# Reshaping an antibody against a bacterial DUF3253 domain

A helical glutamate, met by both antibody chains at once, marks this site on a bacterial DUF3253 domain-containing protein. Nothing here was measured: the structures and every effect on binding are a model's predictions.

The target: MSKASDAAPDVNIQEREIETRMLELLGQRSPGSSICPSDVARSLASEERAWRALMEPVRSTAESLARRGVVRVTQGTSDVDLSQPVKGPVRIRRGADWPE

The starting antibody Fv: VH: DVQLQESGPSLVKPSQTLSLTCSVTGDSINIYSWSWIRKFPGNRLEYMGYVNFFGDAYYNPSLKSRISITRDTSKNQYYLDLNSVTTEDTATYYCANLLLEYWGQGTLVTVSA VL: DIVLTQSPATLSVTPGNSVSLSCRASQSVSIFFHWYQQKSHESPRLLIKYVSTLESGIPSRFSGSGSGTDFTLSINSVETEDFGMYFCQQSSISSATFGGGTKLEIK

Predicted structure:
Amino acid sequence: MSKASDAAPDVNIQEREIETRMLELLGQRSPGSSICPSDVARSLASEERAWRALMEPVRSTAESLARRGVVRVTQGTSDVDLSQPVKGPVRIRRGADWPE
Amino acid sequence: DVQLQESGPSLVKPSQTLSLTCSVTGDSINIYSWSWIRKFPGNRLEYMGYVNFFGDAYYNPSLKSRISITRDTSKNQYYLDLNSVTTEDTATYYCANLLLEYWGQGTLVTVSA
Amino acid sequence: DIVLTQSPATLSVTPGNSVSLSCRASQSVSIFFHWYQQKSHESPRLLIKYVSTLESGIPSRFSGSGSGTDFTLSINSVETEDFGMYFCQQSSISSATFGGGTKLEIK
């Protein structure tokens, strides 16, 4: 039997950095506003190669936060599920469980 | 603009708990992640851990059995508790955001008999 | 555990000359690599994030380069205000780590 706790450790601090920046950007805007995934990536790194490398981690972070209700991922007025193939640009918005 | 200020005792005896407060002004702490870092004599920096957006804490494995990081969103403060200190815990303690963009001024804590 | 090794430990320079500080990681940190300055009696200050992105308010004489495991901080035409400690830091895995520092001092 393992001596270790069953609690899942947070082994990916870079995901936490992306999450933190995403929430900061949304929090700095009015509650009805939105951002796109590239806004987050570009706010972290200015060089094109660098922020492009962050795009998939950013989308993955948005999906994770959406599952927890903290954010919504939308196209127009419709929520989209990033765990499925999605064509075209998406917006990230505050969700129902956004901390107040 | 976000500002951070550490407060707490400057002298702690061995085996006691070191308890520090970080007071945050300029924004609410409940939508950000917040860190503790310390600098030992000899200029070695150690990342101690953070508390995230949901109030969950994550710790440096070297400190995991002794450290607790918590927050109080109503006071806009977060805290460090470090148990069972020794003279090797003598350091300047800093609070900072997770991205380490904003730092408090630091507080020197001496652990001495 | 990622170990960051900074070299040299101390670098003496005459103001006006240019310098480069090295930091090597024991394994790849991708772009999750940052540089900090700490002057005497001050808190650390973020200089460069994500290898090469200059933090707002930092003079353009500072620049960062490198990838994977080898990283360099360059200071073109050192000014008297630049003397102090410089630390590299990685944030690619669960526990961020810092390098041991390079002291930049007047020659």

That glutamate is target Glu17, which starts out hydrogen-bonded to VL Tyr50 and Ser91 and in contact with VH Leu99. Numbering runs sequentially along each chain rather than following an antibody scheme. Each variant is built on, and compared with, the incumbent, the best design so far.

1. What does VL V51E do in CDR-L2? It is predicted to be beneficial and becomes the incumbent. Valine has no steady partner, whereas glutamate forms a salt bridge with target Arg49, and neighbouring VL Tyr50 gains contact with target Leu54. The new charge pair is the likely reason.

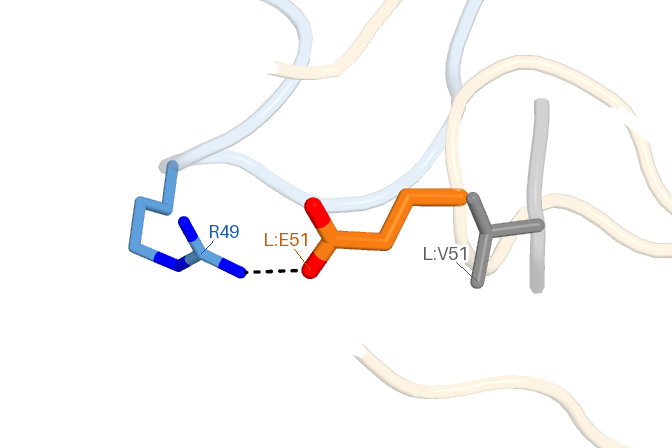
VL V51E beside target Arg49, with the old side chain gray, the new one orange and target residues blue. Only one of the repeated predictions is pictured each time, with dashes for its possible hydrogen bonds; only those that persist from model to model count as bonds in the text.

2. How does VH L99G fare in CDR-H3? Predicted affinity is lower, so leucine stays. It lies against target Glu17, Thr20 and Arg21, while glycine only grazes Glu17. The salt bridge from VH Glu101 to target Arg21 also disappears, suggesting that leucine both covers the helix and steadies its own loop.

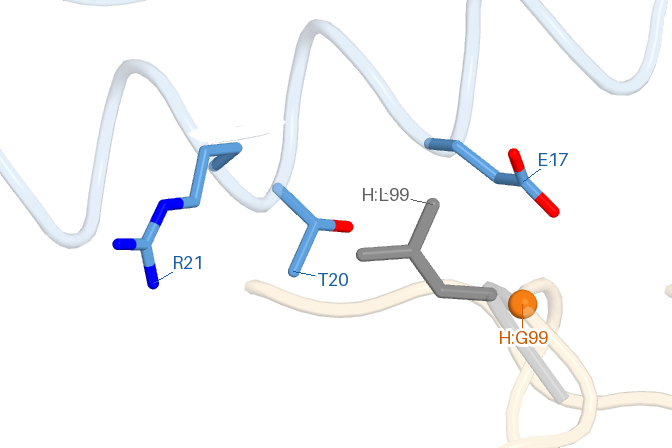
VH L99G with target Glu17, Thr20 and Arg21.

3. What follows from VL F32D in CDR-L1? The variant is far less likely to bind, by the model, and is dropped. Phenylalanine rests on target Gln14, Ile18 and Leu54; with aspartate, the antibody cannot be placed reliably. A short, charged side chain probably suits this partly hydrophobic patch poorly, especially near target Glu17.

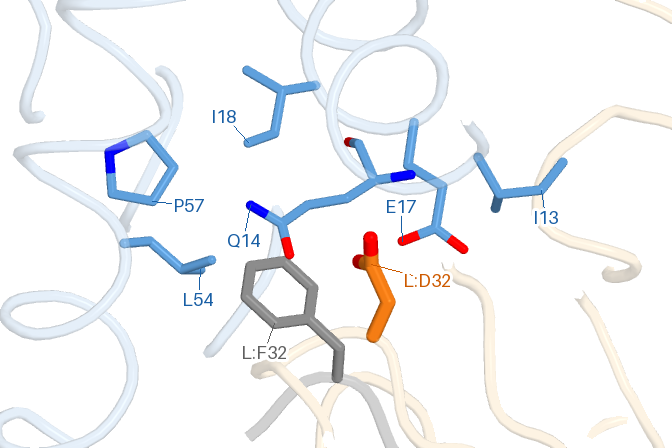
VL F32D, laid onto the earlier design's pose, with target Gln14, Glu17, Ile18 and Leu54.

4. What about VH Y32F in CDR-H1? The predicted effect is positive, and the swap is kept. Without its hydroxyl, the ring trades target Glu24 for Leu23, plausibly a better match for a nonpolar side chain. VL Tyr50 meanwhile loses its contact with target Leu54.

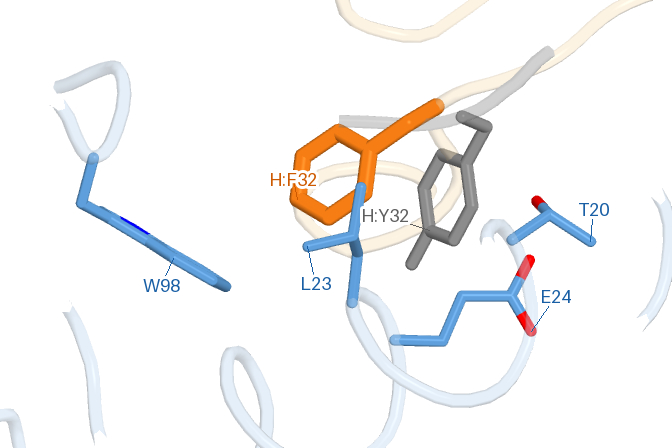
VH Y32F with target Thr20, Leu23 and Glu24.

5. How does VH F53L compare in CDR-H2? It is predicted to be neutral, and the incumbent stands. Leucine keeps phenylalanine's contacts with target Leu23 and Pro99 but misses Val70. A smaller hydrophobic side chain apparently serves about as well here.

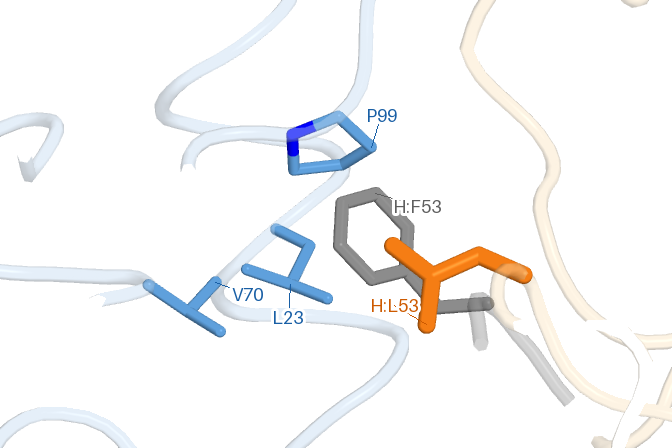
VH F53L with target Leu23, Val70 and Pro99.

6. Where does VH I29R + VL I93V land? It ranks better in the model and takes over. Neither residue at VH 29, in CDR-H1, holds a steady target contact, and both at VL 93, in CDR-L3, merely brush target Ile13. Elsewhere, the VL Ser92 backbone gains a hydrogen bond to target Gln14, while VH Phe53 loses target Val70. These contacts do not clearly explain the gain, and neither swap can be credited alone.

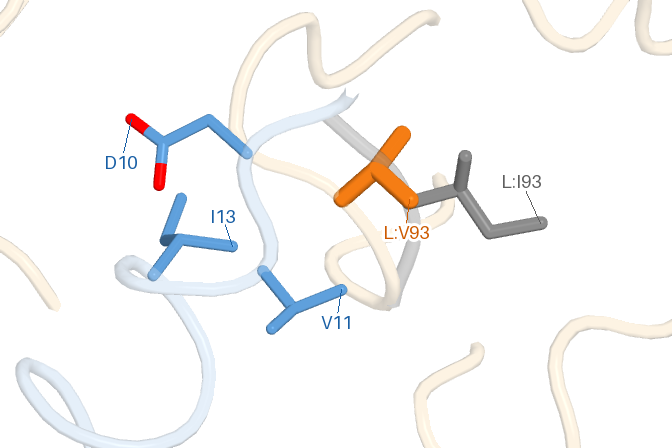
VL I93V with target Asp10, Val11 and Ile13.

7. What comes of VH N52T + VH F53L, both in CDR-H2? Predicted affinity is about unchanged, so neither is adopted. Asparagine lightly touches target Arg16 and Glu19, threonine only Arg16. Leucine retains target Pro99 but gives up Leu23, so it is again tolerated despite reaching less of the surface.

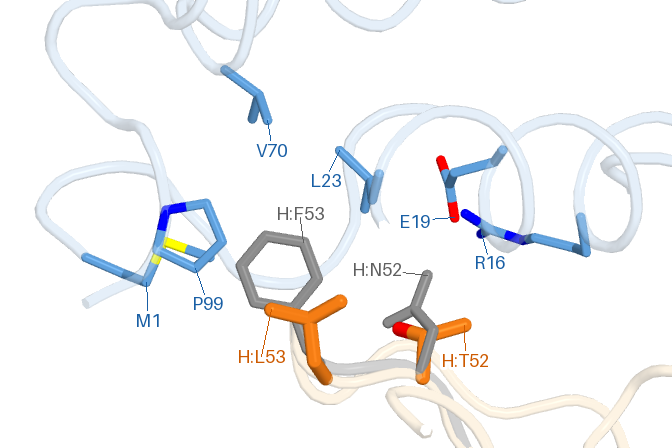
VH N52T + VH F53L with target Arg16, Glu19, Leu23 and Pro99.

8. What is the effect of VH F54T + VL V93I? The variant is more likely to bind, by the model, and becomes the incumbent. In CDR-H2, Phe54 lies on target Leu65, Arg68 and Val70, whereas threonine just skims Arg68. VH Phe53 now spreads onto target Glu19, Leu65 and Val70, perhaps because its smaller neighbour leaves room. The restored VL Ile93 reaches target Pro9, so either swap could contribute.

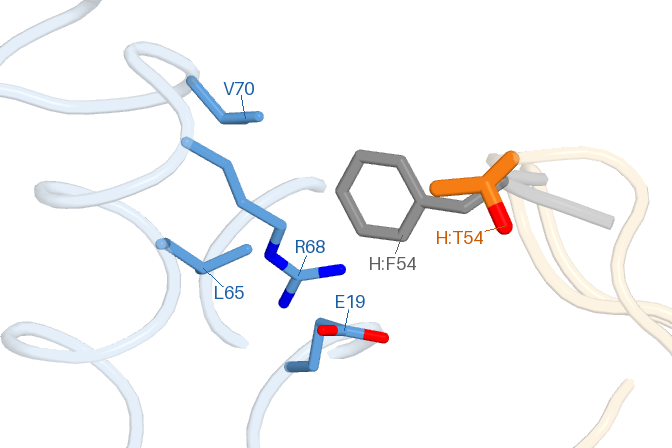
VH F54T with target Glu19, Leu65, Arg68 and Val70.

9. How does VH F53N + VL Y50R perform? It is predicted to be strongly deleterious and is discarded. No dependable binding geometry emerges. The incumbent's Phe53 covers a largely hydrophobic patch, and its VL Tyr50, in CDR-L2, hydrogen-bonds to target Glu17 while resting on Leu44. Polar or charged replacements may suit these surfaces poorly, but the blame cannot be divided.

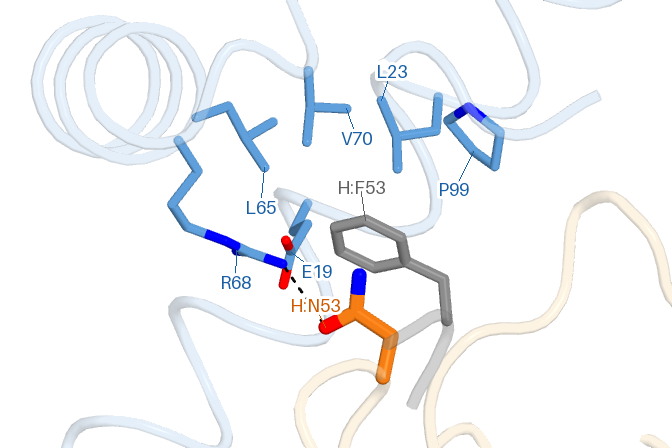
VH F53N with target Leu23, Leu65, Val70 and Pro99.

10. What happens with VL E51V + VL S92N? The predicted effect is negative, and the incumbent remains. Valine forfeits the salt bridge to target Arg49. In CDR-L3, asparagine still hydrogen-bonds to target Gln14, but the backbone bond that serine makes is gone. The first variant makes the lost charge pair a reasonable suspect, though both swaps may matter.

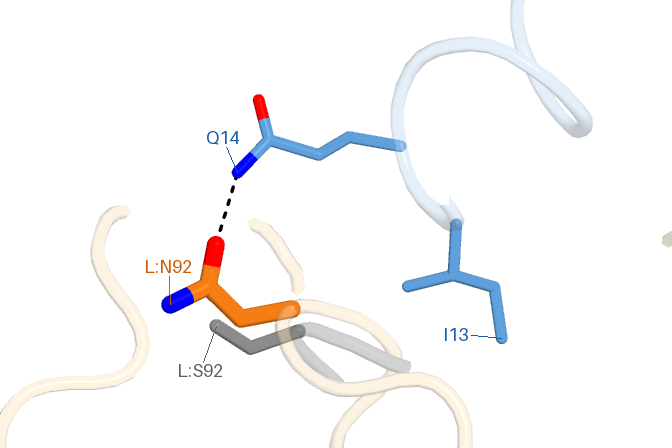
VL S92N with target Ile13 and Gln14.

11. And VH Y50L + VL Y50P, one in each chain's second CDR? Predicted affinity is much lower, and both tyrosines stay. VH Tyr50 lies against target Ile13 and Arg16, but leucine scarcely reaches Ile13. Proline loses the hydrogen bond to target Glu17 and makes only glancing contact with Leu44 and Ala45. The antibody shifts on the target, possibly because both chains lose support together.

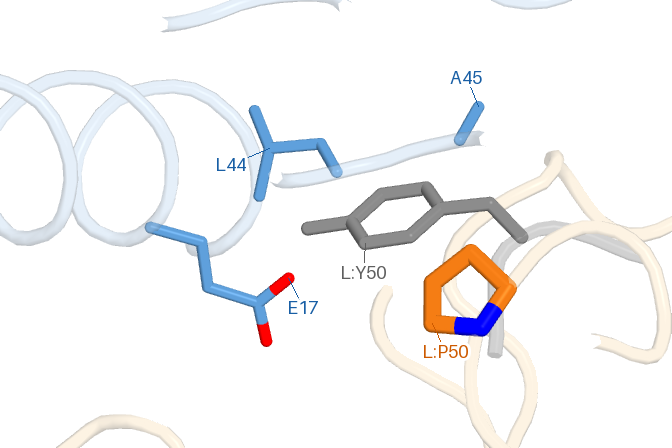
VL Y50P with target Glu17, Leu44 and Ala45.

12. How does VH F32L + VL E51V rank? Worse, by the model, so it is set aside. Leucine keeps target Leu23 but loses the ring's contact with Pro99, and valine again removes the bridge to target Arg49. VH Leu99 also leaves target Arg21. With these losses arriving together, the cost of the smaller VH side chain is unknown.

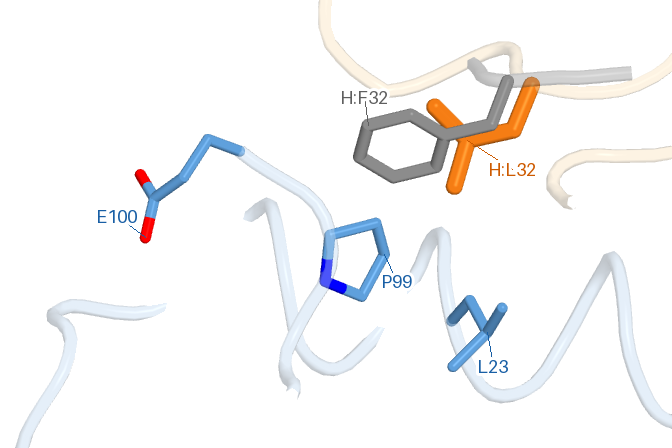
VH F32L with target Leu23 and Pro99.

13. What does VH Y58K bring to CDR-H2? It is predicted to be deleterious, and tyrosine stays. Tyrosine only brushes target Asp10; lysine settles against Val11 and forms no salt bridge with the aspartate. The added charge may go uncompensated, although the contacts offer no clear explanation.

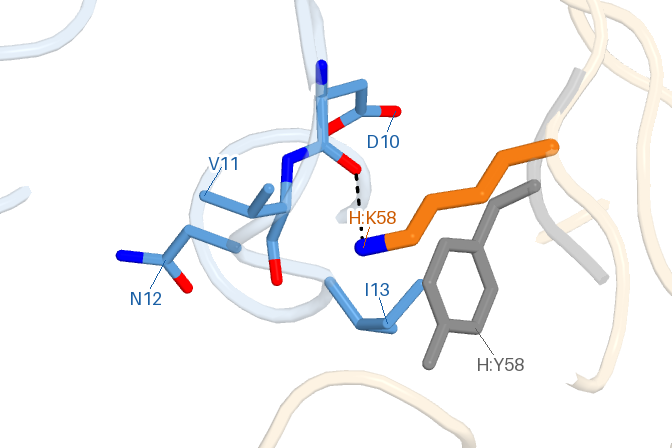
VH Y58K with target Asp10, Val11 and Ile13.

14. How does VL F32Y turn out? The predicted effect is negligible, leaving the incumbent in place. Tyrosine preserves the ring's contacts with target Gln14 and Leu54 and adds a hydrogen bond to Gln14. Set beside the aspartate variant, this suggests that the ring matters more than an extra polar bond.

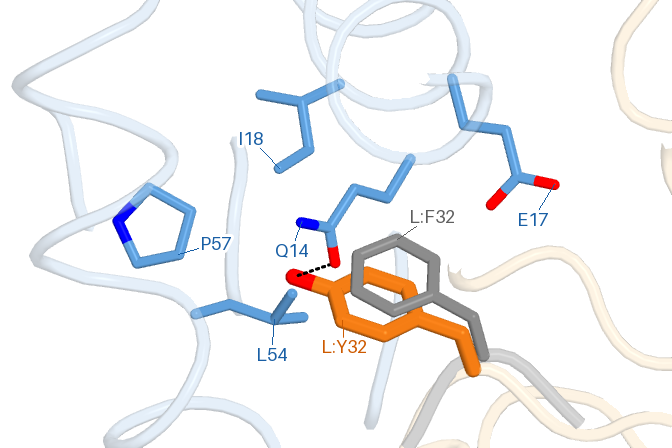
VL F32Y with target Gln14, Ile18 and Leu54.

15. What results from VH F53K + VL F32N? The variant ranks far worse in the model and is not kept. Of Phe53's broad patch, lysine retains only target Pro99. Asparagine stays on target Gln14 and hydrogen-bonds to Glu17, but abandons Leu54. The antibody moves, consistent with lost hydrophobic cover, though neither swap is isolated.

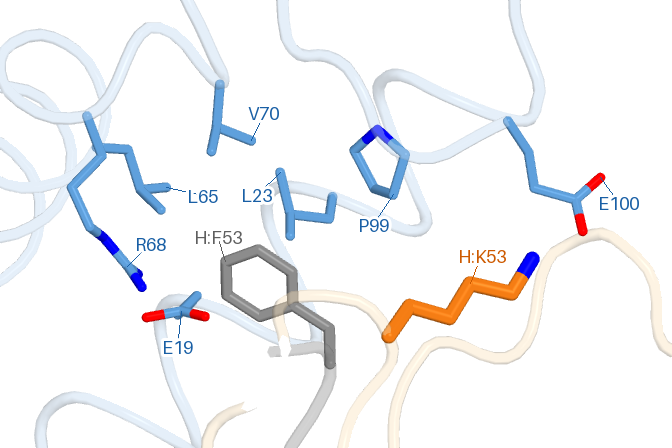
VH F53K with target Leu23, Leu65, Val70 and Pro99.

16. Where does VL Y50V stand? Predicted affinity is similar, and the incumbent holds. Valine cannot hydrogen-bond to target Glu17, but it contacts target Leu44 and Ala45. VL Glu51 loses its salt bridge, while VL Ser30 and Lys49 gain hydrogen bonds to target Gln14 and the Ser43 backbone, respectively. These gains may offset the losses; tyrosine's own hydrogen bond seems dispensable.

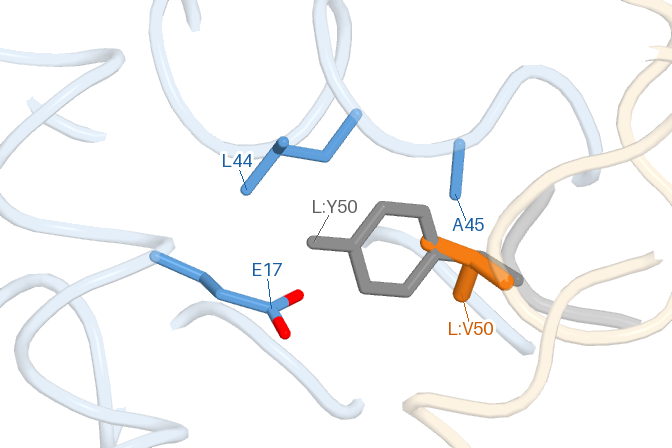
VL Y50V with target Glu17, Leu44 and Ala45.

17. What does VL I31A + VL I93W yield? It is less likely to bind, by the model, and is passed over. In CDR-L1, alanine loses isoleucine's contact with target Leu54. Tryptophan exchanges contact with target Pro9 for a backbone-to-backbone hydrogen bond with Ile13, and the bridge from VL Glu51 to target Arg49 breaks. Lost packing or rearrangement around the larger ring could be responsible.

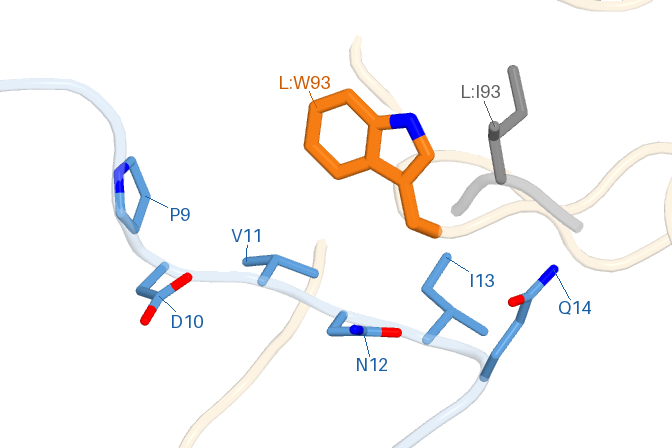
VL I93W with target Pro9, Ile13 and Gln14.

The best design overall is variant 8, which the model ranks far better than the start and whose interface it predicts confidently. It carries VH I29R + VH Y32F + VH F54T + VL V51E, with VL 93 back at its original isoleucine.

Its sequence: VH: DVQLQESGPSLVKPSQTLSLTCSVTGDSRNIFSWSWIRKFPGNRLEYMGYVNFTGDAYYNPSLKSRISITRDTSKNQYYLDLNSVTTEDTATYYCANLLLEYWGQGTLVTVSA VL: DIVLTQSPATLSVTPGNSVSLSCRASQSVSIFFHWYQQKSHESPRLLIKYESTLESGIPSRFSGSGSGTDFTLSINSVETEDFGMYFCQQSSISSATFGGGTKLEIK

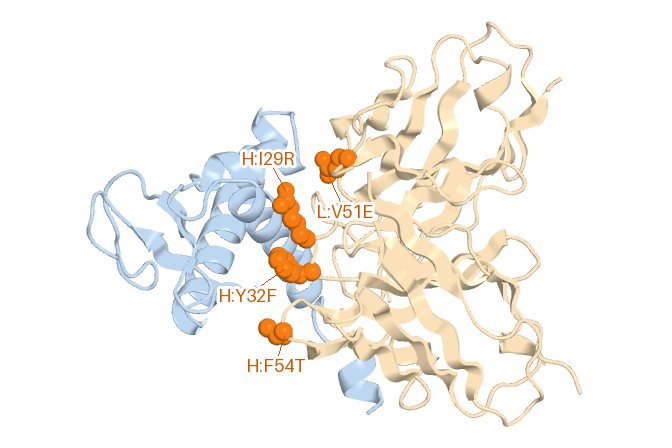
The final complex, with the target pale blue, the antibody pale orange and side chains that differ from the start shown as orange spheres.

For this target, the predictions favor hydrophobic cover on both sides of the Glu17 helix. On one side, VH Phe32 meets target Leu23 and Pro99, while VH Phe53 extends to Leu65 and Val70, with a small threonine beside it; leucine at 53 is tolerated in earlier incumbents. On the other, phenylalanine or tyrosine at VL 32 covers target Gln14 and Leu54, alongside VL Ile31. Between them, VH Leu99 lies on the helix and VH Tyr50 meets target Ile13 and Arg16. VL 50 accepts tyrosine or valine against target Leu44.

Around this core, the predictions favor glutamate at VL 51 facing target Arg49, and the best design retains the bridge from VH Glu101 to target Arg21. They disfavor glycine at VH 99, lysine at VH 58 and, most strongly of the single swaps, aspartate at VL 32. Asparagine or lysine at VH 53 and arginine or proline at VL 50 also look best avoided, though that evidence comes only from paired swaps.